The target is the beta-sandwich domain protein of the ATP synthase delta/epsilon subunit from Varibaculum. The binding site is a largely hydrophobic face of beta strands, bordered by loops and charged side chains.

Target sequence: MSSLSVKVVTRSGELFSGQAGFVSLPTTEGSLGILPGHLPFFGTITAGNVKVGMKENDPDARVFEVVPGFVSVDDDRVTIVVDGL

The binder is a nanobody (VHH), with this starting sequence: DVQLVESGGGLVQAGGSLRLSCAASGFTSDNYLDYWGRQAPGKGREWVSGIRDDGTGTAYASSVKGRFTISRDNAKNTLYLQMNNLKPEDTALYYCARVDLDDGEKPKEYWGQGTQVTVSS

A model of the two together, with the target as the first chain:
């Protein structure tokens, strides 16, 4: 029932589209965790690792090394826009 | 059909200011994210600033934070970038982009052709 709809979008296209239970983002204030039900959020992503998995500390999480960009979180939708590799 | 058109670029001395505009037309979705990017000569593209479609959220690259301000006027369907305290390293082709988040569809990005900003030392 509760899950995040996650999209990771780059200039070259979509790196990921799917459901998740947890997203970890590198931000200017450190790592930010997003769970289902997270309040609306819009912020800067710094260079580092974005992790998309079923739970916090998921050993099977998908890991994306990203360049700086931004994230929008609303209604359990997480859209990560990064302009890079 | 859809179009993003930048304007407001030009030549300015270091320390000066410019305001860029990006007029959007032909878009039917009201679920999108807009941003400014730039590309300096001989360098890769760099994200500069992003804004939520309703204007409630903004984000900035560290290289421009405190000097640049992104905004939008939804009545005019126009995105702005106010650039203050410009530096020679801000010299680049500036482009606006829209990420269309139409439900049930893959995200689709649209780009304008860009407007040149040149900052002389």
């Amino acid at each position: 029932m509760s899950s995040l709809s996650v999209k990771v979008v780059t200039r070259s296209g979509e790196l990921f589209s799917g459901q998740a239970g947890f997203v970890s983002l590198p931000t200017t204030e450190g790592s930010l965790g997003i769970l289902p039900g997270h309040l609306p959020f819009f912020g800067t992503i710094t260079a580092g690792n974005v992790k998309v998995g079923m739970k916090e500390n998921d050993p099977d999480a998908r890991v994306f090394e990203v360049v700086p960009g931004f994230v929008s979180v609303d209604d359990d939708r997480v859209t990560i826009v990064v302009d890079g590799l | 059909d859809v179009q993003l058109v930048e304007s407001g670029g030009g030549l300015v001395q270091a320390g000066g200011s410019l305001r860029l505009s990006c007029a959007a037309s032909g878009f039917t979705s009201d679920n999108y994210l807009d941003y400014w990017g730039r590309q300096a000569p001989g360098k890769g593209r760099e994200w500069v600033s992003g804004i939520r479609d309703d204007g409630t959220g903004t984000a900035y690259a560290s290289s421009v934070k405190g000097r640049f301000t992104i905004s939008r006027d939804n009545a005019k369907n126009t995105l702005y970038l106010q650039m203050n305290n410009l530096k020679p390293e801000d010299t680049a082709l500036y482009y606006c982009a829209r990420v269309d988040l139409d439900d049930g569809e893959k995200p689709k990005e649209y780009w304008g052709q860009g407007t040149q900003v040149t900052v002389s030392s």

All structures and binding effects described here are computed, not measured. Numbering is sequential along each chain and follows no antibody scheme.

At the start, binder L33, Y35, W47 and V99 cover the patch around target F70 and V81. The CDR2 loop lies against target F42, while CDR3 reaches target K7, V9 and R77. Each mutant is made from, and compared with, the best design so far, called the reference.

## Mutant 1: R52→K

The R52→K mutant's predicted affinity for the target increases. In CDR2, the arginine rests on target F42 and hydrogen-bonds to target S72 and the F41 backbone. Lysine keeps the positive charge and the F42 contact but gives up the hydrogen bonds, so the contacts alone do not explain the gain. K52 enters the reference.

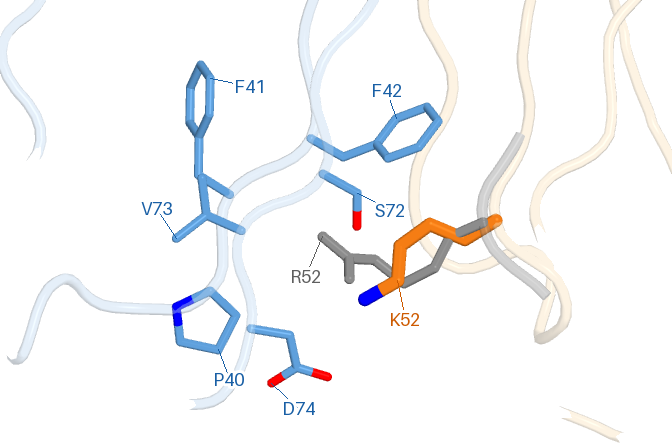
R52→K near target F41, F42, S72 and D74, with the old side chain in gray, the new one in orange and target residues in blue. The close-ups each come from a single predicted structure, whose polar contacts are dashed; the text counts only contacts that most of the models share.

## Mutant 2: G50→W

Computed for G50→W: much weaker binding to the target. This CDR2 glycine only grazes target F42. Tryptophan lies against target F70, T79 and V81 and hydrogen-bonds to S72, but with the nanobody in a different pose. The original arrangement probably has no room for an indole ring, and G50 stays.

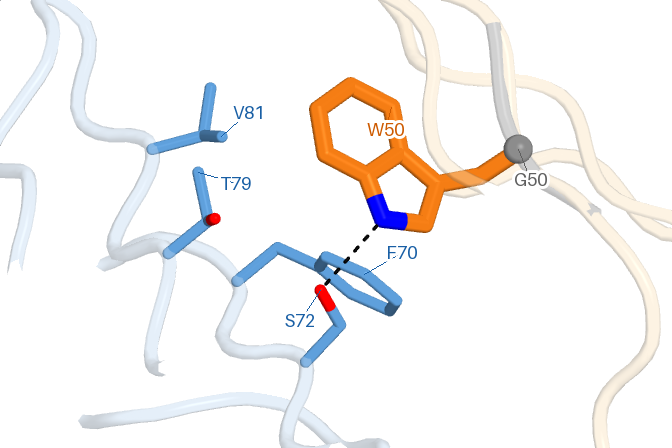
G50→W with target F70, S72, T79 and V81, the old binder laid onto the new pose.

## Mutant 3: D100→V

With D100→V, predicted affinity improves over the reference. Neither side chain at this CDR3 position makes lasting contact with the target, but binder K52 gains a salt bridge to target D74. The benefit appears indirect, perhaps arising from how the loop settles without the charge. V100 is carried forward.

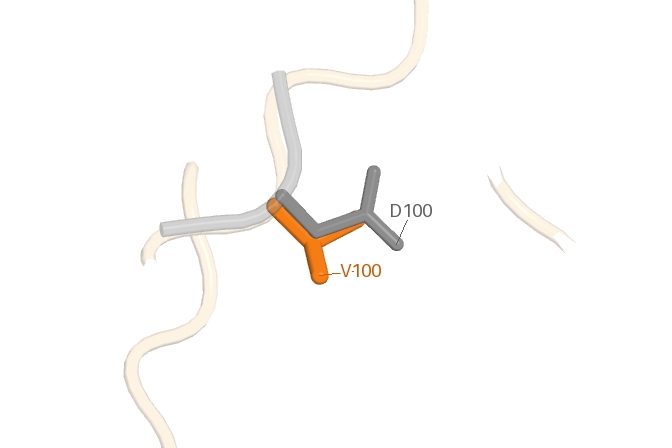
D100→V, with no target residue near enough to draw.

## Mutant 4: V99→A

Modelled binding with V99→A worsens sharply. Alanine in this CDR3 position still touches target V81, as valine does, but the pose shifts. Binder R45 loses its packing against target R11, and binder W47 leaves target P68 and G69. Valine may act as a spacer that keeps the framework aligned, and it is retained.

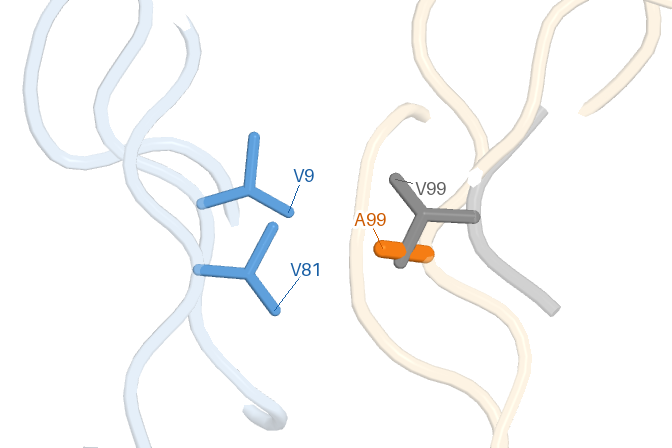
V99→A beside target V9 and V81.

## Mutant 5: K52→D

Given K52→D, binding is expected to diminish. Aspartate maintains the contact with target F42 but loses the salt bridge to target D74. An attractive pair gives way to neighbouring negative charges, a likely cause of the decline. The reference keeps K52.

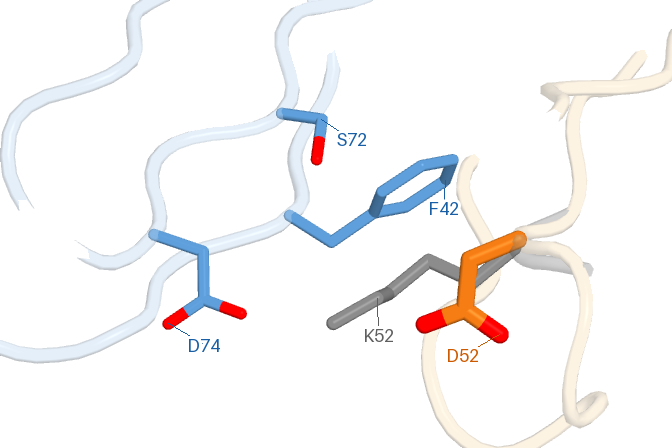
K52→D beside target F42, S72 and D74.

## Mutant 6: I51→L

As a variant of the reference, I51→L is predicted to be a weaker binder. Both isomers make only glancing contact with target F42, yet binder W47 loses its contact with target P68. Moving the side-chain branch may alter how CDR2 packs within the nanobody. I51 stays.

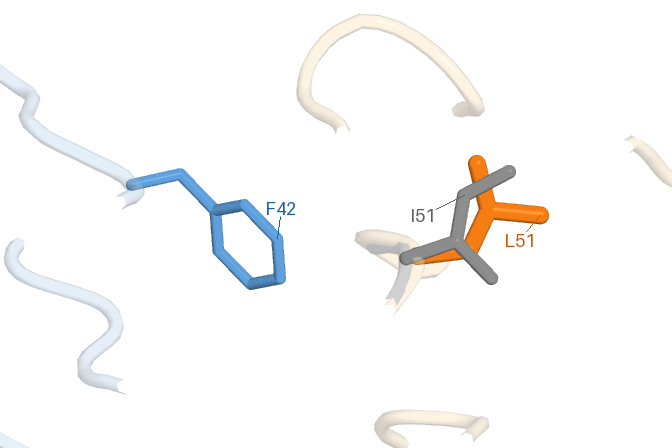
I51→L beside target F42.

## Mutant 7: E109→L

The E109→L mutant's computed affinity decreases greatly. The CDR3 glutamate sits near the like-charged target D83, whereas leucine removes that pairing and packs against target V9 and R11.

Elsewhere, binder A59 gains contact with target F70 as binder L33 loses it, and the backbone hydrogen bond from binder Y60 to target T44 disappears. These distant losses seem to outweigh the local gains, and E109 stays.

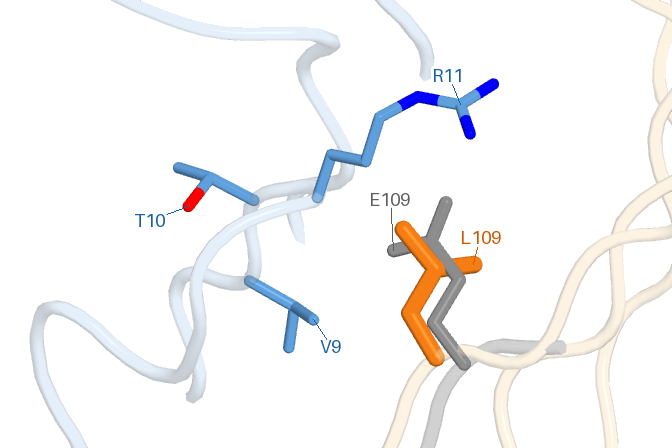
E109→L beside target V9, T10 and R11.

## Mutant 8: Y35→F

Computed for Y35→F: far weaker binding. The CDR1 tyrosine lies on target F70 and V81, and phenylalanine keeps these contacts while adding target F42. Binder A59 also reaches target F70, but binder L33 leaves it, binder V99 leaves target V81, and binder Y60 loses its hydrogen bond to target T44. The hydroxyl may help seat the ring and its neighbours. Y35 is retained.

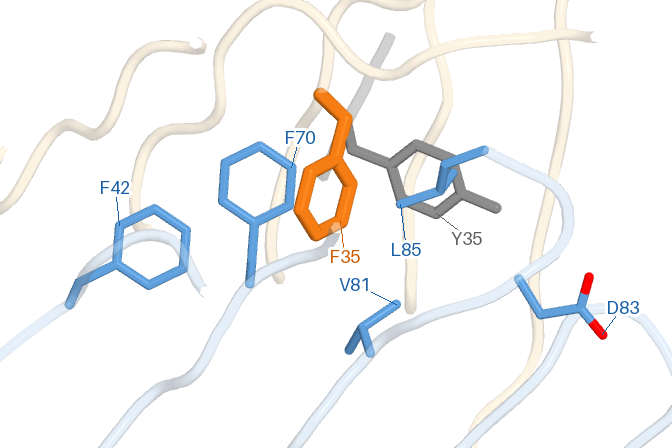
Y35→F among target F42, F70, V81 and D83.

## Mutant 9: K106→P

With K106→P, predicted affinity remains about that of the reference. Lysine and proline alike only brush target E14, which suggests that this CDR3 side chain contributes little in this design. The mutation is not carried forward.

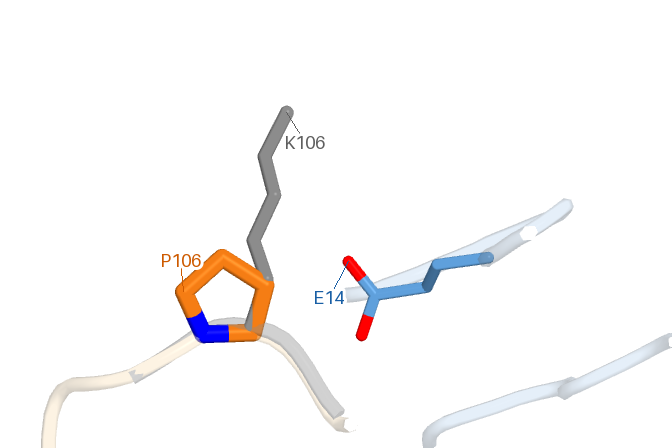
K106→P beside target E14.

## Mutant 10: D34→L

Predicted binding with D34→L worsens. Either residue at this CDR1 position has only marginal contact with target F70, so the interface offers no clear explanation. D34 stays.

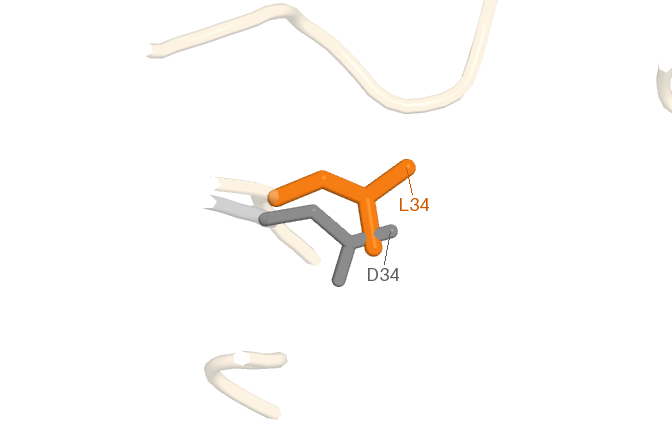
D34→L, with no target residue close enough to show.

## Mutant 11: K52→L

Given K52→L, the expectation is greatly diminished binding. Lysine both packs against target F42 and pairs with target D74. Leucine could supply hydrophobic surface but no charge, and the mutant cannot be placed reliably on the target, so its contacts are unknown. K52 remains.

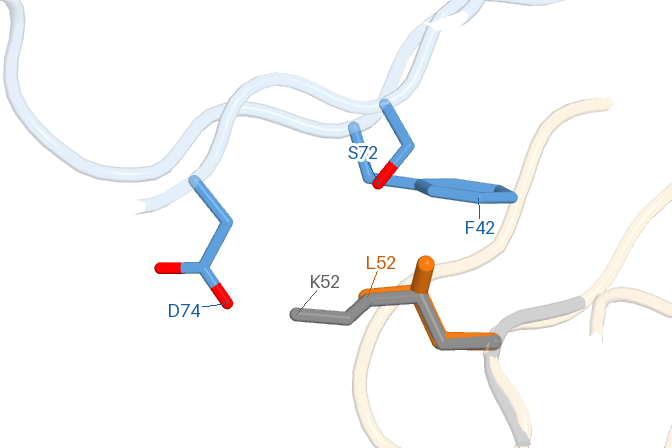
K52→L laid onto the earlier design's pose, with target F42, S72 and D74.

## Mutant 12: G57→F

Relative to the reference, G57→F is modelled as a much weaker binder. The CDR2 glycine lies just within reach of target F42, and with phenylalanine no convincing binding arrangement emerges. The loop may need glycine's small size or backbone freedom. G57 stays.

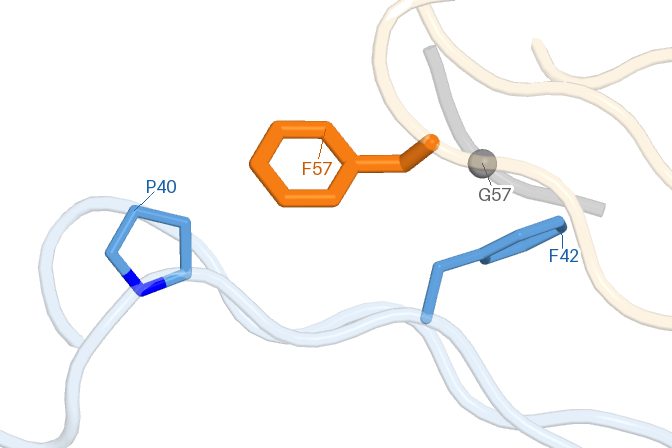
G57→F with target P40 and F42.

## Mutant 13: P107→A

The P107→A mutant's predicted affinity increases. Proline in CDR3 rests against target K7, V9 and E14. Alanine gives up K7, keeps the others and adds a backbone hydrogen bond to E14. Nearby, binder K106 now packs against target E14, and binder E109 against target V9 and T10.

Removing the proline ring frees a backbone NH and loosens the chain, which plausibly lets the loop fit more closely. A107 joins the reference.

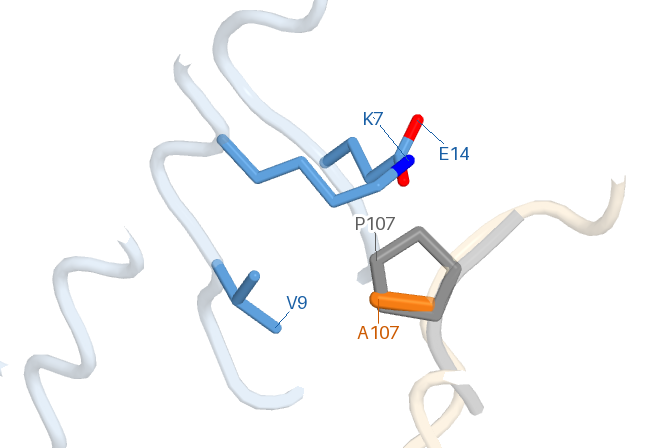
P107→A beside target K7, V9 and E14.

## Mutant 14: V99→F

Computed for V99→F: much weaker binding. Phenylalanine keeps valine's contact with target V81 and extends to target V9 and T10, which binder E109 vacates. Binder E109 and Y95 now touch target R11, and binder E105 gains a backbone hydrogen bond to target K7. The ring apparently forces a less favorable arrangement of CDR3 despite these additions. V99 stays.

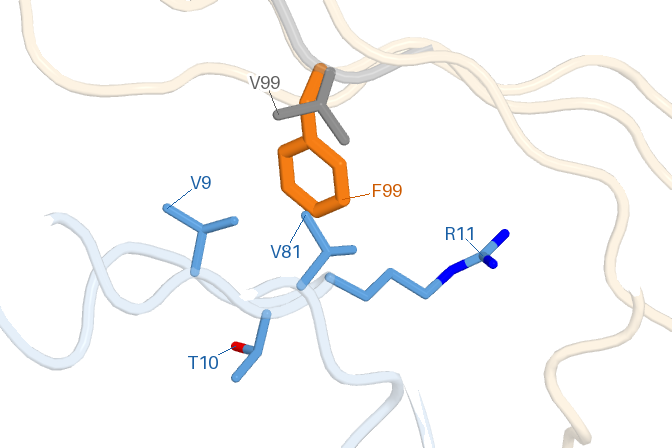
V99→F among target V9, T10, R11 and V81.

## Mutant 15: G57→Y

With G57→Y, predicted affinity falls far below the reference. Where glycine skims target F42, tyrosine presses against target P40 and F42, and binder K52 gains packing and a hydrogen bond with target S72.

Across the interface, however, binder Y35 leaves target V81, binder E109 leaves target V9, and binder Y95 loses its hydrogen bond to target D83. Bulk at one edge may pry the other loose. G57 is retained.

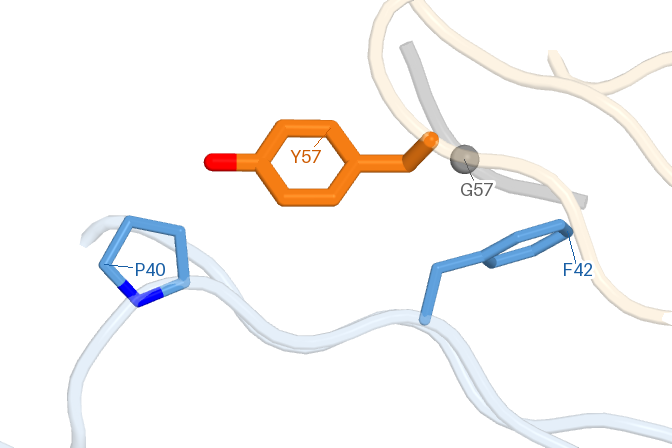
G57→Y beside target P40 and F42.

## Mutant 16: D103→Y

Modelled binding with D103→Y roughly holds. This CDR3 aspartate forms a salt bridge with target R77 in the starting design but scarcely reaches it in the reference. Tyrosine finds no stable partner, and binder E109 loses contact with target T10 at little apparent cost. The reference is unchanged.

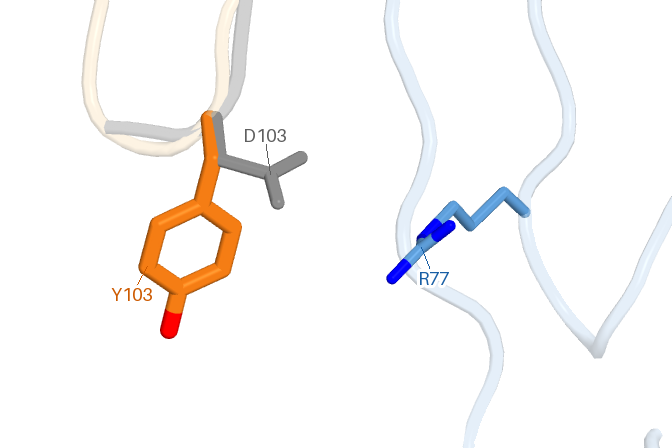
D103→Y near target R77.

## Mutant 17: K52→Y

Given K52→Y, much poorer binding is expected. No dependable pose is found to compare with lysine's contacts at target F42 and D74. Like aspartate and leucine, tyrosine lacks the positive charge, and its bulk may add to the problem. K52 stays.

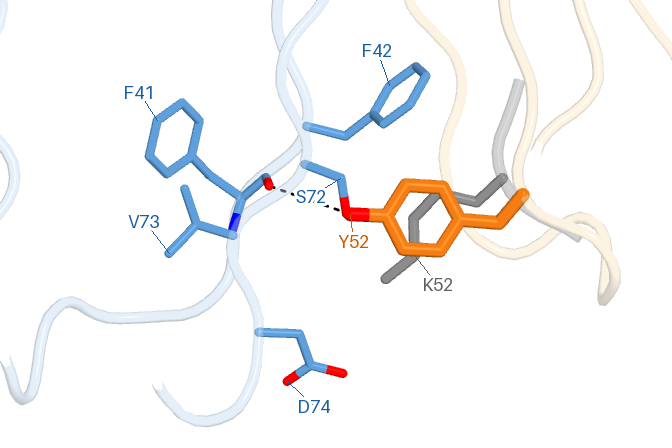
K52→Y with target F41, F42, S72 and D74.

## Mutant 18: G104→D

As a variant of the reference, G104→D is predicted to bind about equally well. Neither residue engages the target consistently, so this part of CDR3 probably faces solvent, where a charge is easily accommodated. The mutation is not adopted.

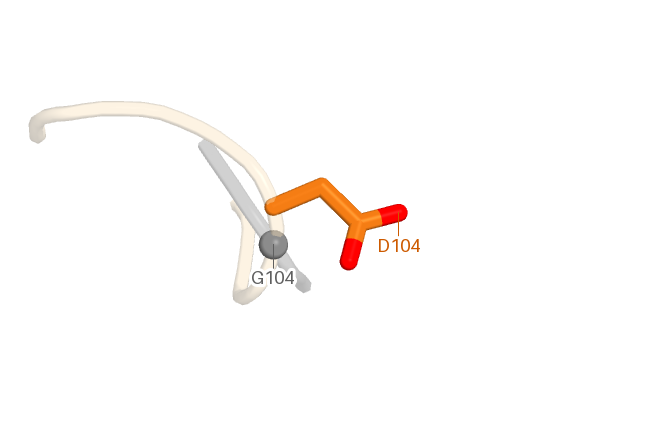
G104→D, with no target residue within drawing range.

## The resulting design

The best design combines R52→K/D100→V/P107→A. It is predicted to bind far better than the starting nanobody, and its interface is modelled with confidence.

Final sequence: DVQLVESGGGLVQAGGSLRLSCAASGFTSDNYLDYWGRQAPGKGREWVSGIKDDGTGTAYASSVKGRFTISRDNAKNTLYLQMNNLKPEDTALYYCARVVLDDGEKAKEYWGQGTQVTVSS

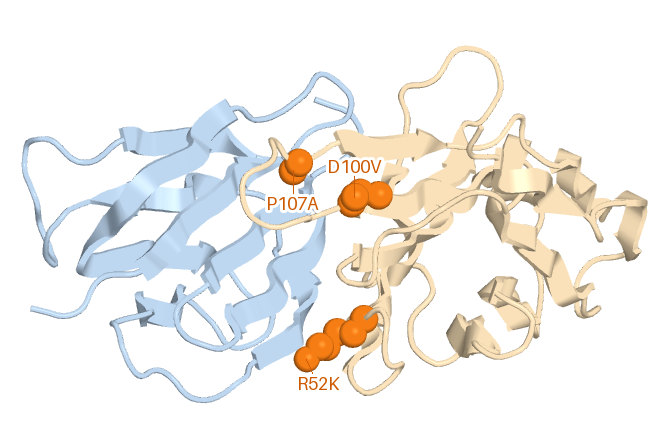
The final complex, with the target in pale blue, the binder in pale orange and the side chains changed by R52→K/D100→V/P107→A as orange spheres.

The predictions favor a hydrophobic and aromatic center, with binder L33, Y35 and W47 around target F70, binder V99 on target V81, and binder L101 on target T79. Tyrosine is preferred to phenylalanine at position 35, and valine to both a smaller and a larger residue at 99. The framework adds polar anchors: binder Y60 bonds through its backbone to target T44, and binder R45 and Y95 engage target D83.

At the rim, lysine is the best residue tried at binder position 52, where it can lie on target F42 and pair with target D74. In CDR3, the predictions favor alanine over proline at 107, with its backbone bond to target E14, and valine over aspartate at 100, away from direct contact. Binder positions 103, 104 and 106 tolerate the mutations tried.

The changes to avoid in the binder are aromatic rings at G50 or G57, loss of the positive charge at 52, and leucine in place of D34, I51 or E109. On this surface, extra local packing is predicted to be a poor trade when it disturbs contacts elsewhere.